Biochemist: The target is the Ecp2 effector protein domain-containing protein from Monosporascus, and its site poses a mixed problem. W93 offers a broad aromatic face, D91 beside it carries negative charge, the loop around G74 exposes backbone polar groups, and I89, L141 and V142 are greasy. One small surface has to answer all of that. Here is the target: MVAFTKSILSLLAIAAFTNAAPTTDADSATVKRQRGVSCFDTDNENERASLSGAVECINYLASLGDTPCSASVGGTAFCNRPGVQITGIADTWQGAVSPCNNVARAAGAILDRCSRPGDNTVKGQNPAWGNGDLLVDIRNLVPIS
The binder is a 78-residue helical minibinder, and this is the first working design: MKMKEKIIKVIEKNIEKVKDALKRGESLEEALNLFLRLAREEFKDDPDGQYNFRQILNPDMKEKIEKRLEEIKEKISQ

This is the structural model for those sequences.
Amino acid sequence: MVAFTKSILSLLAIAAFTNAAPTTDADSATVKRQRGVSCFDTDNENERASLSGAVECINYLASLGDTPCSASVGGTAFCNRPGVQITGIADTWQGAVSPCNNVARAAGAILDRCSRPGDNTVKGQNPAWGNGDLLVDIRNLVPIS
Amino acid sequence: MKMKEKIIKVIEKNIEKVKDALKRGESLEEALNLFLRLAREEFKDDPDGQYNFRQILNPDMKEKIEKRLEEIKEKISQ
């Protein structure tokens, strides 16, 4: 029998987020504000990412744990799913690296602050958890302008 | 106007921070990294600006930024 005790597997995923950061309605989320989270609510609607795709990317990046997520100043795609790209952008010309789990934490904060409930889309940026030199960007893939 | 003009504007708007770094003897590499941080701050509320800004950060653009920083450094030394 595997019915709702399968929710334990969901709890393991939640435990990973609990281990990560208060990216959900944590005690201090509304007071501390994730510094560096920028929500892009008034701009190109075509570049808003799918919320469900972003969650898939976050779960993937979290599953990579301490695997290095390395980015250049020109940007490096960390995850592509239909309707979303999560991109790392370095603030040093030498590049920047963070554990992929810390990229997932930063992306989770973007979802918490920047998701639009009416259509389940998101667009925003946040530095990687613990590393201000790596900016995490969530948007739909950008056509050549 | 366009991203090249925005790059120069980042330096101009933050010229005193750039001068202070160069007066402290920061290397060109450190000044280049300061530029990236200033650009991120400048575009923090521009959803496409910082993303599109990164797409033009190629070696040719790095050289142009370096040249501008060198010009500022030379004027400080006079």

Structural biologist: One caution first: the structures are computed, and every verdict on binding comes from a predicted interface score, not an experiment.

Biochemist: Take helix 3 of the binder first. What does R54L do?

Structural biologist: Computed binding goes down sharply, so the change is dropped. R54's side chain hydrogen-bonds to the backbone of target G74 and lies against G74 and I89. The leucine variant has no reliable modelled placement, so its contacts are unknown. A likely reason is that leucine is greasy enough for I89 but cannot hydrogen-bond to the loop.

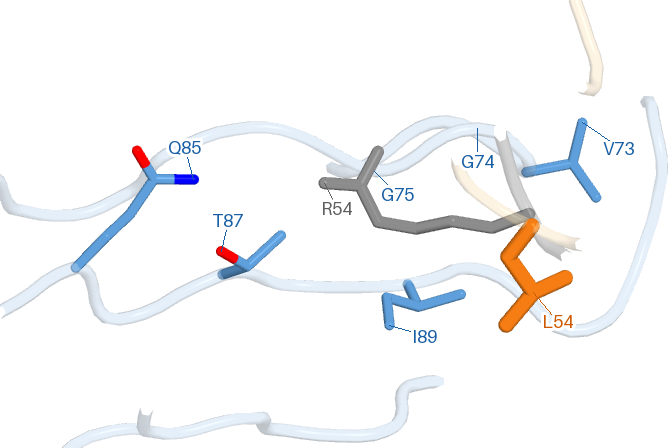
Close-up of R54L, with the old side chain in gray, the new one in orange and target residues, including G74 and I89, in blue. Only one of the repeated predictions is pictured each time, with dashes for its possible hydrogen bonds; the discussion ignores those that don't recur across predictions.

Biochemist: Next, N33P, in the middle of helix 2.

Structural biologist: It is far inferior by the score, and the working design stays. N33 touches target T92, and its side chain hydrogen-bonds to Q94 and to the backbone of W93. P33 cannot make those side-chain bonds, and proline tends to disrupt a helix, which probably accounts for the drop. The new pose is too uncertain to read.

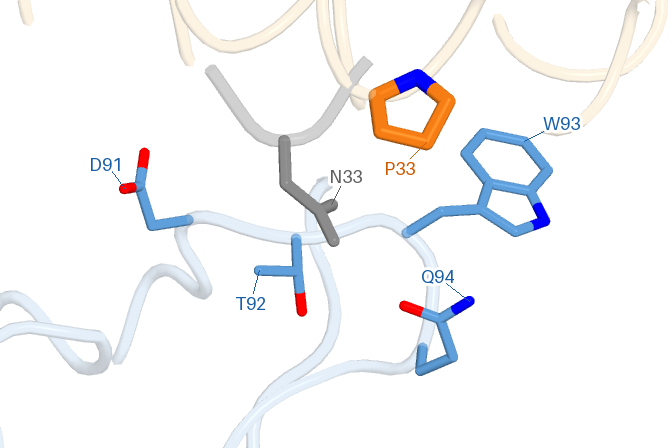
Close-up of N33P near target residues D91, T92, W93 and Q94.

Biochemist: What if N33 keeps its amide but gains length, with a larger neighbor: N33Q and L36W together?

Structural biologist: The predicted effect is strongly negative, and neither change is kept. L36 sits against target D91, T92 and W93, next to N33's hydrogen bonds. Extra bulk at both positions may be hard to fit, but the variant's pose is unreliable, and the pair doesn't show which change does the harm.

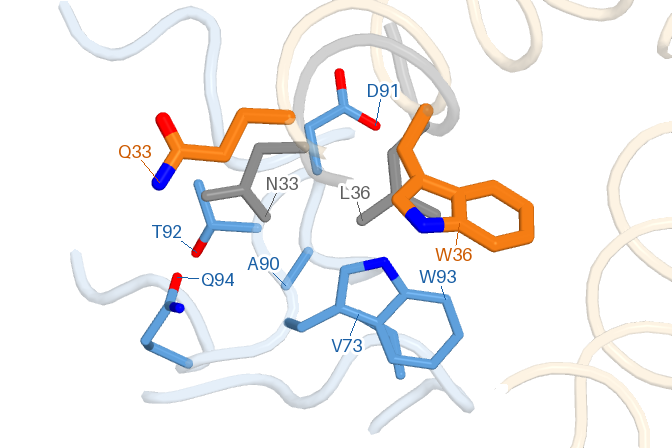
Close-up of N33Q and L36W, laid onto the earlier design's pose, near target residues including D91, T92 and W93.

Biochemist: Now two arginines become lysines, R40K in helix 2 and R54K in helix 3. Positive charge is preserved at both.

Structural biologist: The modelled interface deteriorates, plainly though not drastically, so both arginines stay. R40 forms a salt bridge with target D91 and also touches L135; R54 serves the G74 loop. Lysine has fewer hydrogen-bonding groups than arginine, which may matter, but no dependable pose shows where, and the two effects are entangled.

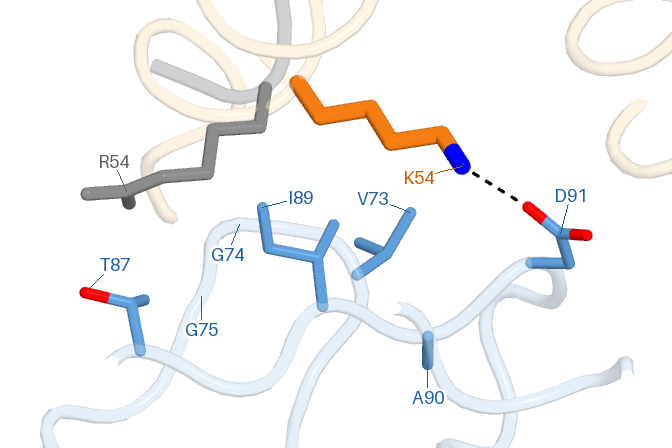
Close-up of R54K near target residues including G74, I89 and D91.

Biochemist: On to helix 4 and K62D, which reverses a charge.

Structural biologist: Computed binding goes down, and K62 remains. Its long side chain rests against target W93. Aspartate is shorter and negatively charged, so it probably covers the ring less well, though the variant's own contacts can't be read with confidence.

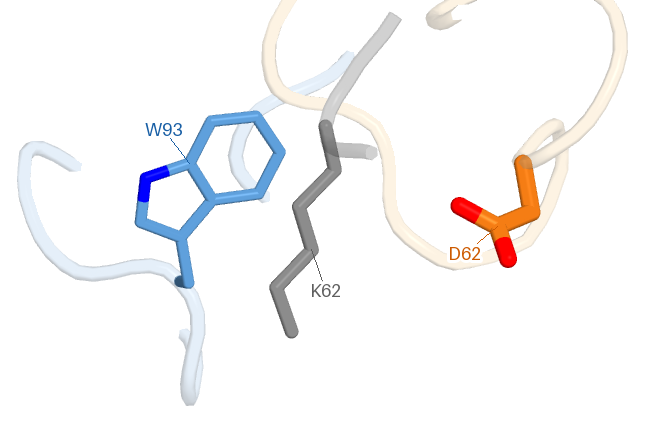
Close-up of K62D, laid onto the earlier design's pose, near target residue W93.

Biochemist: Helix 2 again, with two aromatics: L36F and R40F.

Structural biologist: The score hardly moves, so the working design is unchanged. F36 touches target V73, D91 and W93, while F40 finds no steady partner and the salt bridge to D91 disappears. Elsewhere, K62 gains a side-chain hydrogen bond to the backbone of W93, while L32 loses the one its own backbone made to W93. Gains and losses may simply offset each other.

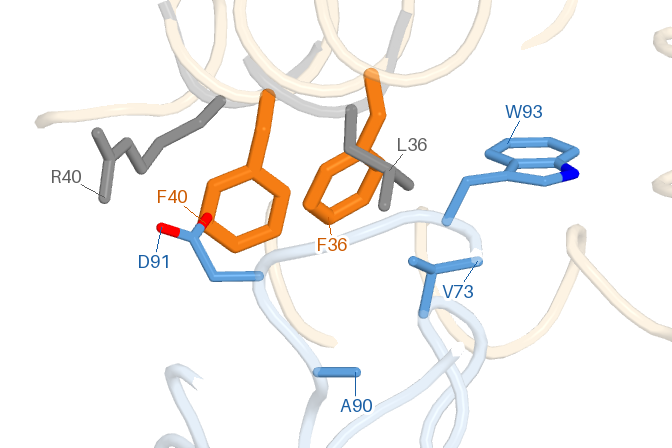
Close-up of L36F and R40F, with the old binder laid onto the new pose, near target residues V73, A90, D91 and W93.

Biochemist: This round pairs K4R in helix 1 with Y51F in helix 3.

Structural biologist: The pair is superior by the score, and both changes join the working design. Y51 touches target D137, R139 and V142. F51 keeps the first two, loses V142, and gains T87, I89 and L141. Losing the hydroxyl plausibly suits this greasier setting. Residue 4 has no steady contact before or after, but its share remains untested.

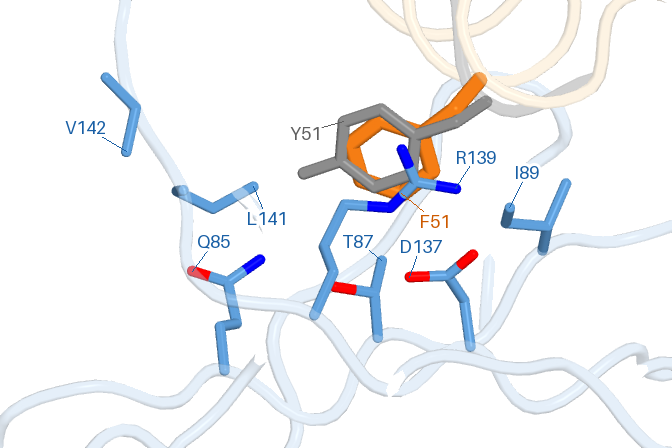
Close-up of Y51F near target residues including T87, I89, R139 and L141.

Biochemist: P59E, then, toward the end of helix 3.

Structural biologist: Computed binding goes up by a large margin, and E59 is carried forward. Neither P59 nor E59 touches the target, so any benefit must be indirect. Glutamate is far more at home in a helix than proline, and a better-formed helix may be the cause. M3 and N52 now reach target I144 and F35 reaches W93, though N33 loses T92 and L36 loses W93.

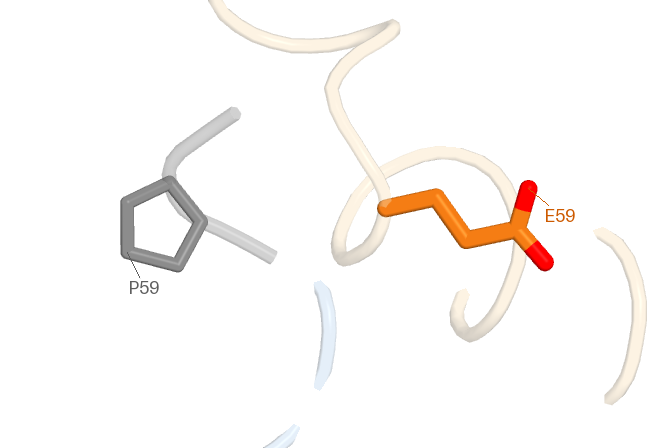
Close-up of P59E, with the old binder laid onto the new pose and no target residue close enough to be drawn.

Biochemist: Two of those newly engaged residues now become tryptophan: M3W and F35W.

Structural biologist: The modelled interface gets worse, so M3 and F35 stay. Yet W3 still touches I144, W35 still touches W93, and L36 even regains W93. The contacts don't explain the loss. Crowding by the larger rings is possible, but the pair can't assign blame.

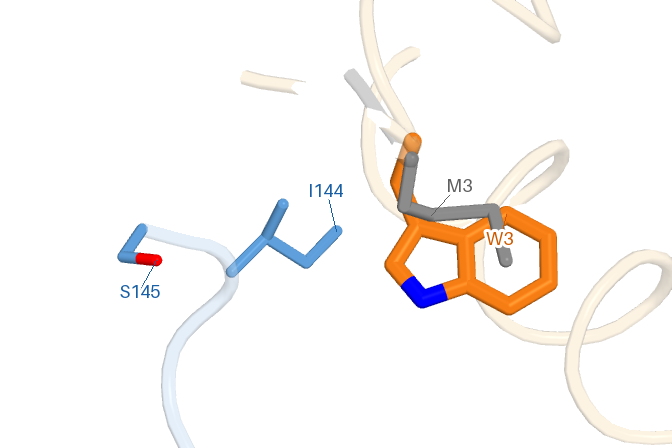
Close-up of M3W near target residues I144 and S145.

Biochemist: Position 3 once more, now charged, with a reshaped greasy side chain in helix 3: M3E and I56L.

Structural biologist: The predicted effect is positive, and both enter the working design. E3 and L56 each keep the contact with target I144 that their predecessors had. R40 now also lies against D91, and L57 against G74. Those small additions may help, but nothing here separates the two changes.

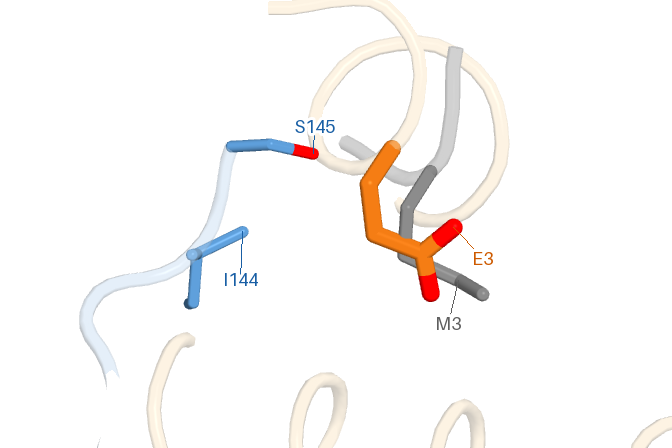
Close-up of M3E near target residues I144 and S145.

Biochemist: How about K2R, near the start of helix 1?

Structural biologist: No real difference, so K2 stays. Either side chain only grazes target S145, and the charge is the same, so a flat result is unsurprising.

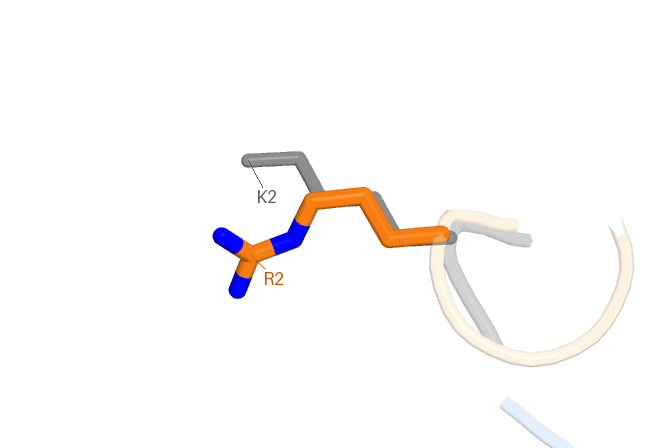
Close-up of K2R, with no target residue close enough to be drawn.

Biochemist: Then K2T, which removes that charge, alongside E29D in helix 2.

Structural biologist: The score is essentially level again, and neither is adopted. T2 still only brushes S145, and D29, like E29, has only marginal contact with target Q94. R54 picks up V73. Both positions probably lie too far out on the rim to matter much.

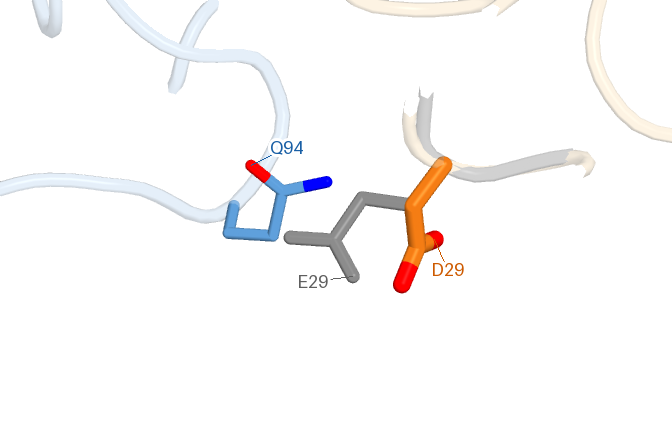
Close-up of E29D, with the old binder laid onto the new pose, near target residue Q94.

Biochemist: Back to position 54, with an aromatic: R54W.

Structural biologist: It is inferior by the score, so R54 stays. In the current pose R54 hydrogen-bonds to the backbone of V73 and A90, forms a salt bridge with D91, and lies against G74 and I89. W54 keeps the last two and adds L135, but the polar bonds go. N58 also loses its hydrogen bond to the backbone of G74. Added surface apparently doesn't repay lost polarity.

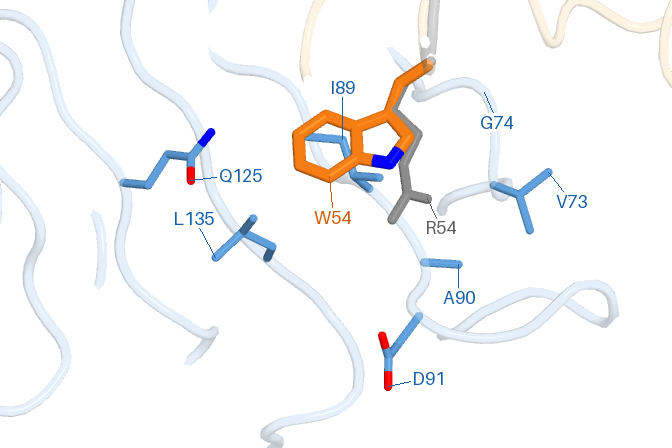
Close-up of R54W near target residues including G74, I89, D91 and L135.

Biochemist: And R40K, this time on its own?

Structural biologist: Computed binding is about even, and R40 is retained. K40 keeps the salt bridge with target D91 but not the closer packing. Charge seems to be enough here. That makes R54K the likelier culprit in the earlier double lysine round, though the background has changed since.

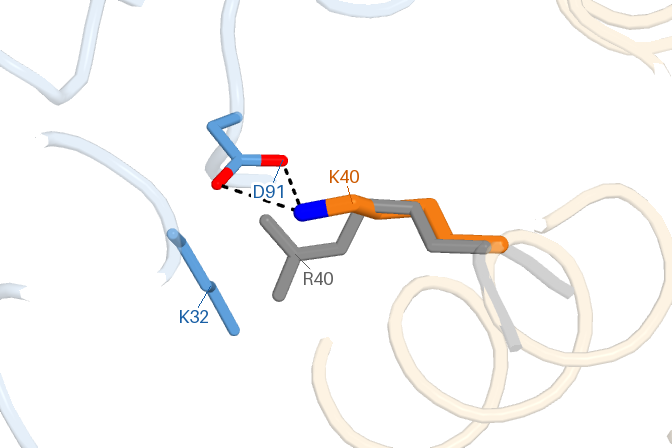
Close-up of R40K near target residues K32 and D91.

Biochemist: The next pair is E3R and R40Q.

Structural biologist: The outcome is a near tie, so the working design holds. R3 still touches I144 and gains a backbone-to-backbone hydrogen bond with S145. Q40 has no steady contact, and its salt bridge is gone. The binder also shifts, and L57 loses both G74 and W93. Perhaps one change compensates for the other, but the pair can't show it.

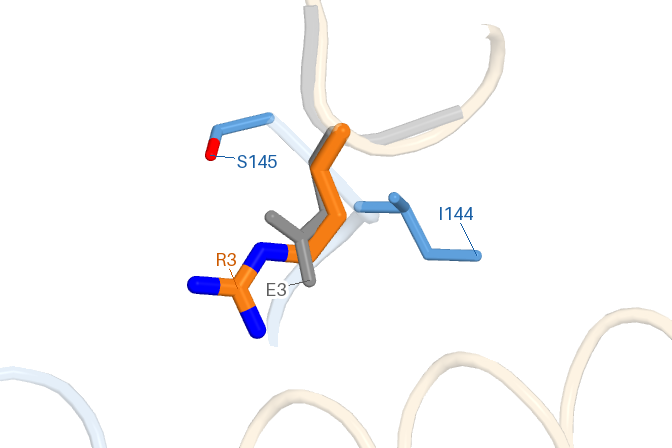
Close-up of E3R near target residues I144 and S145.

Biochemist: Now L32F in helix 2 with Q55E in helix 3.

Structural biologist: The score falls steeply, and both are rejected. F32 still meets W93 and E55 still meets I144. What changes is nearby: R54 trades its hydrogen bonds to the backbone of V73 and A90 for one to G74, and R40 no longer lies against D91. That disturbance may contribute, but it hardly explains so large a loss.

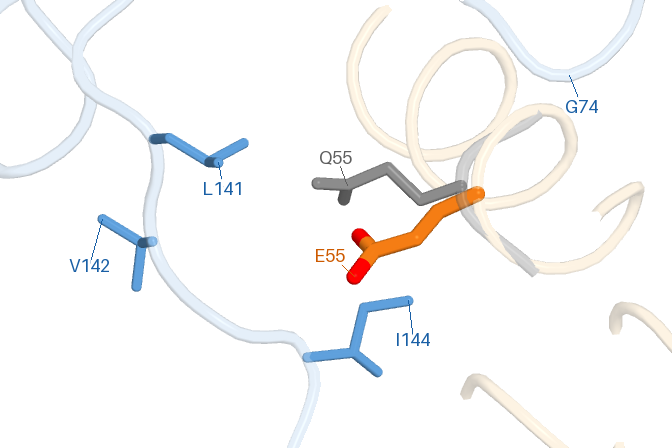
Close-up of Q55E near target residues G74, L141, V142 and I144.

Biochemist: What of R4L with R40F?

Structural biologist: The modelled interface deteriorates badly, so both arginines remain. R4 touches I144 in the working design; L4 touches nothing steadily. F40 reaches V73 and D91 but gives up the salt bridge. The pose shifts, costing E3 its contact with I144 and F35 its contact with W93. Since other rounds without R40's charge come out level, that loss alone is a poor explanation.

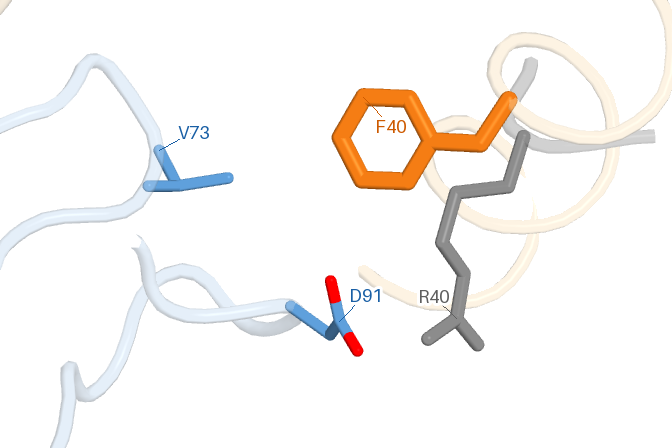
Close-up of R40F, with the old binder laid onto the new pose, near target residues V73 and D91.

Biochemist: And E29D alone?

Structural biologist: The score stays about where it was, so E29 is kept. D29 does form a hydrogen bond with target Q94, but one more polar contact at this edge appears to add little.

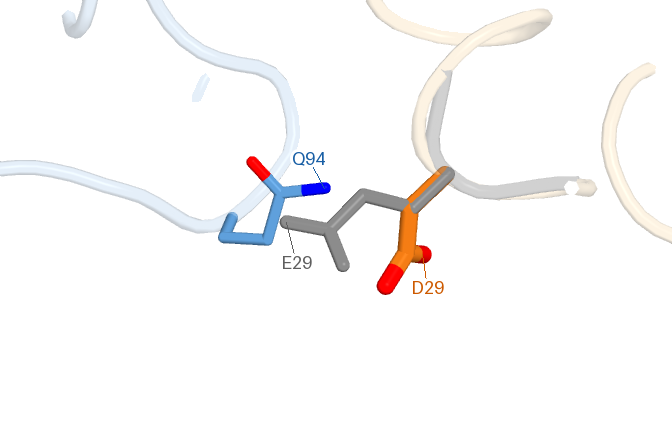
Close-up of E29D near target residue Q94.

Biochemist: So which design stands at the end?

Structural biologist: The one carrying K4R, Y51F, P59E, M3E and I56L. It is far superior to the start by the score, with a confidently predicted interface, but whether it really binds is unknown. Its sequence: MKEREKIIKVIEKNIEKVKDALKRGESLEEALNLFLRLAREEFKDDPDGQFNFRQLLNEDMKEKIEKRLEEIKEKISQ

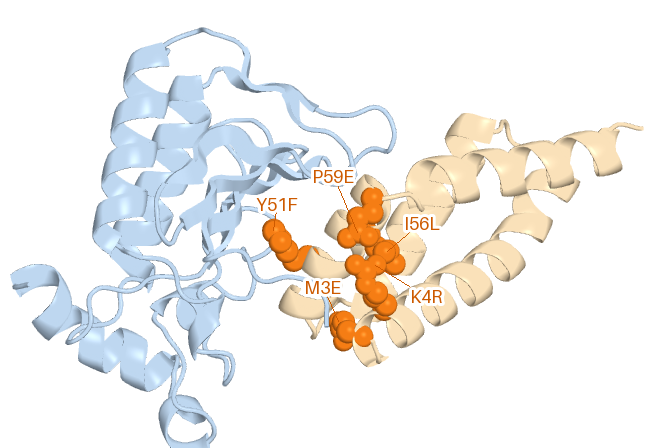
The whole final complex, with the target in pale blue, the binder in pale orange, and the side chains that differ from the start as orange spheres.

Biochemist: What, then, does this target want from a binder?

Structural biologist: Above all, the predictions favor arginine at 54, where charge and hydrogen bonding meet the G74 loop and D91. Leucine and tryptophan both score worse there, and lysine is suspect. Around W93 they favor a snug greasy group, L32, F35, L57 and I65, with K62 alongside; an acid at 62 is best avoided. N33 should probably stay, since proline fails and glutamine fails in company.

At 51, phenylalanine looks well suited to the patch around I89 and L141, though it arrived with K4R. D48 pairs with target K123 and R139, but sits near the like-charged E47, and it is untested. Position 40 tolerates lysine; its other replacements came only in pairs, with mixed results. Positions 2 and 29 matter little, and position 3 accepts several side chains. Finally, keep proline out of the helices: replacing P59, which never touches the target, brings the clearest single gain.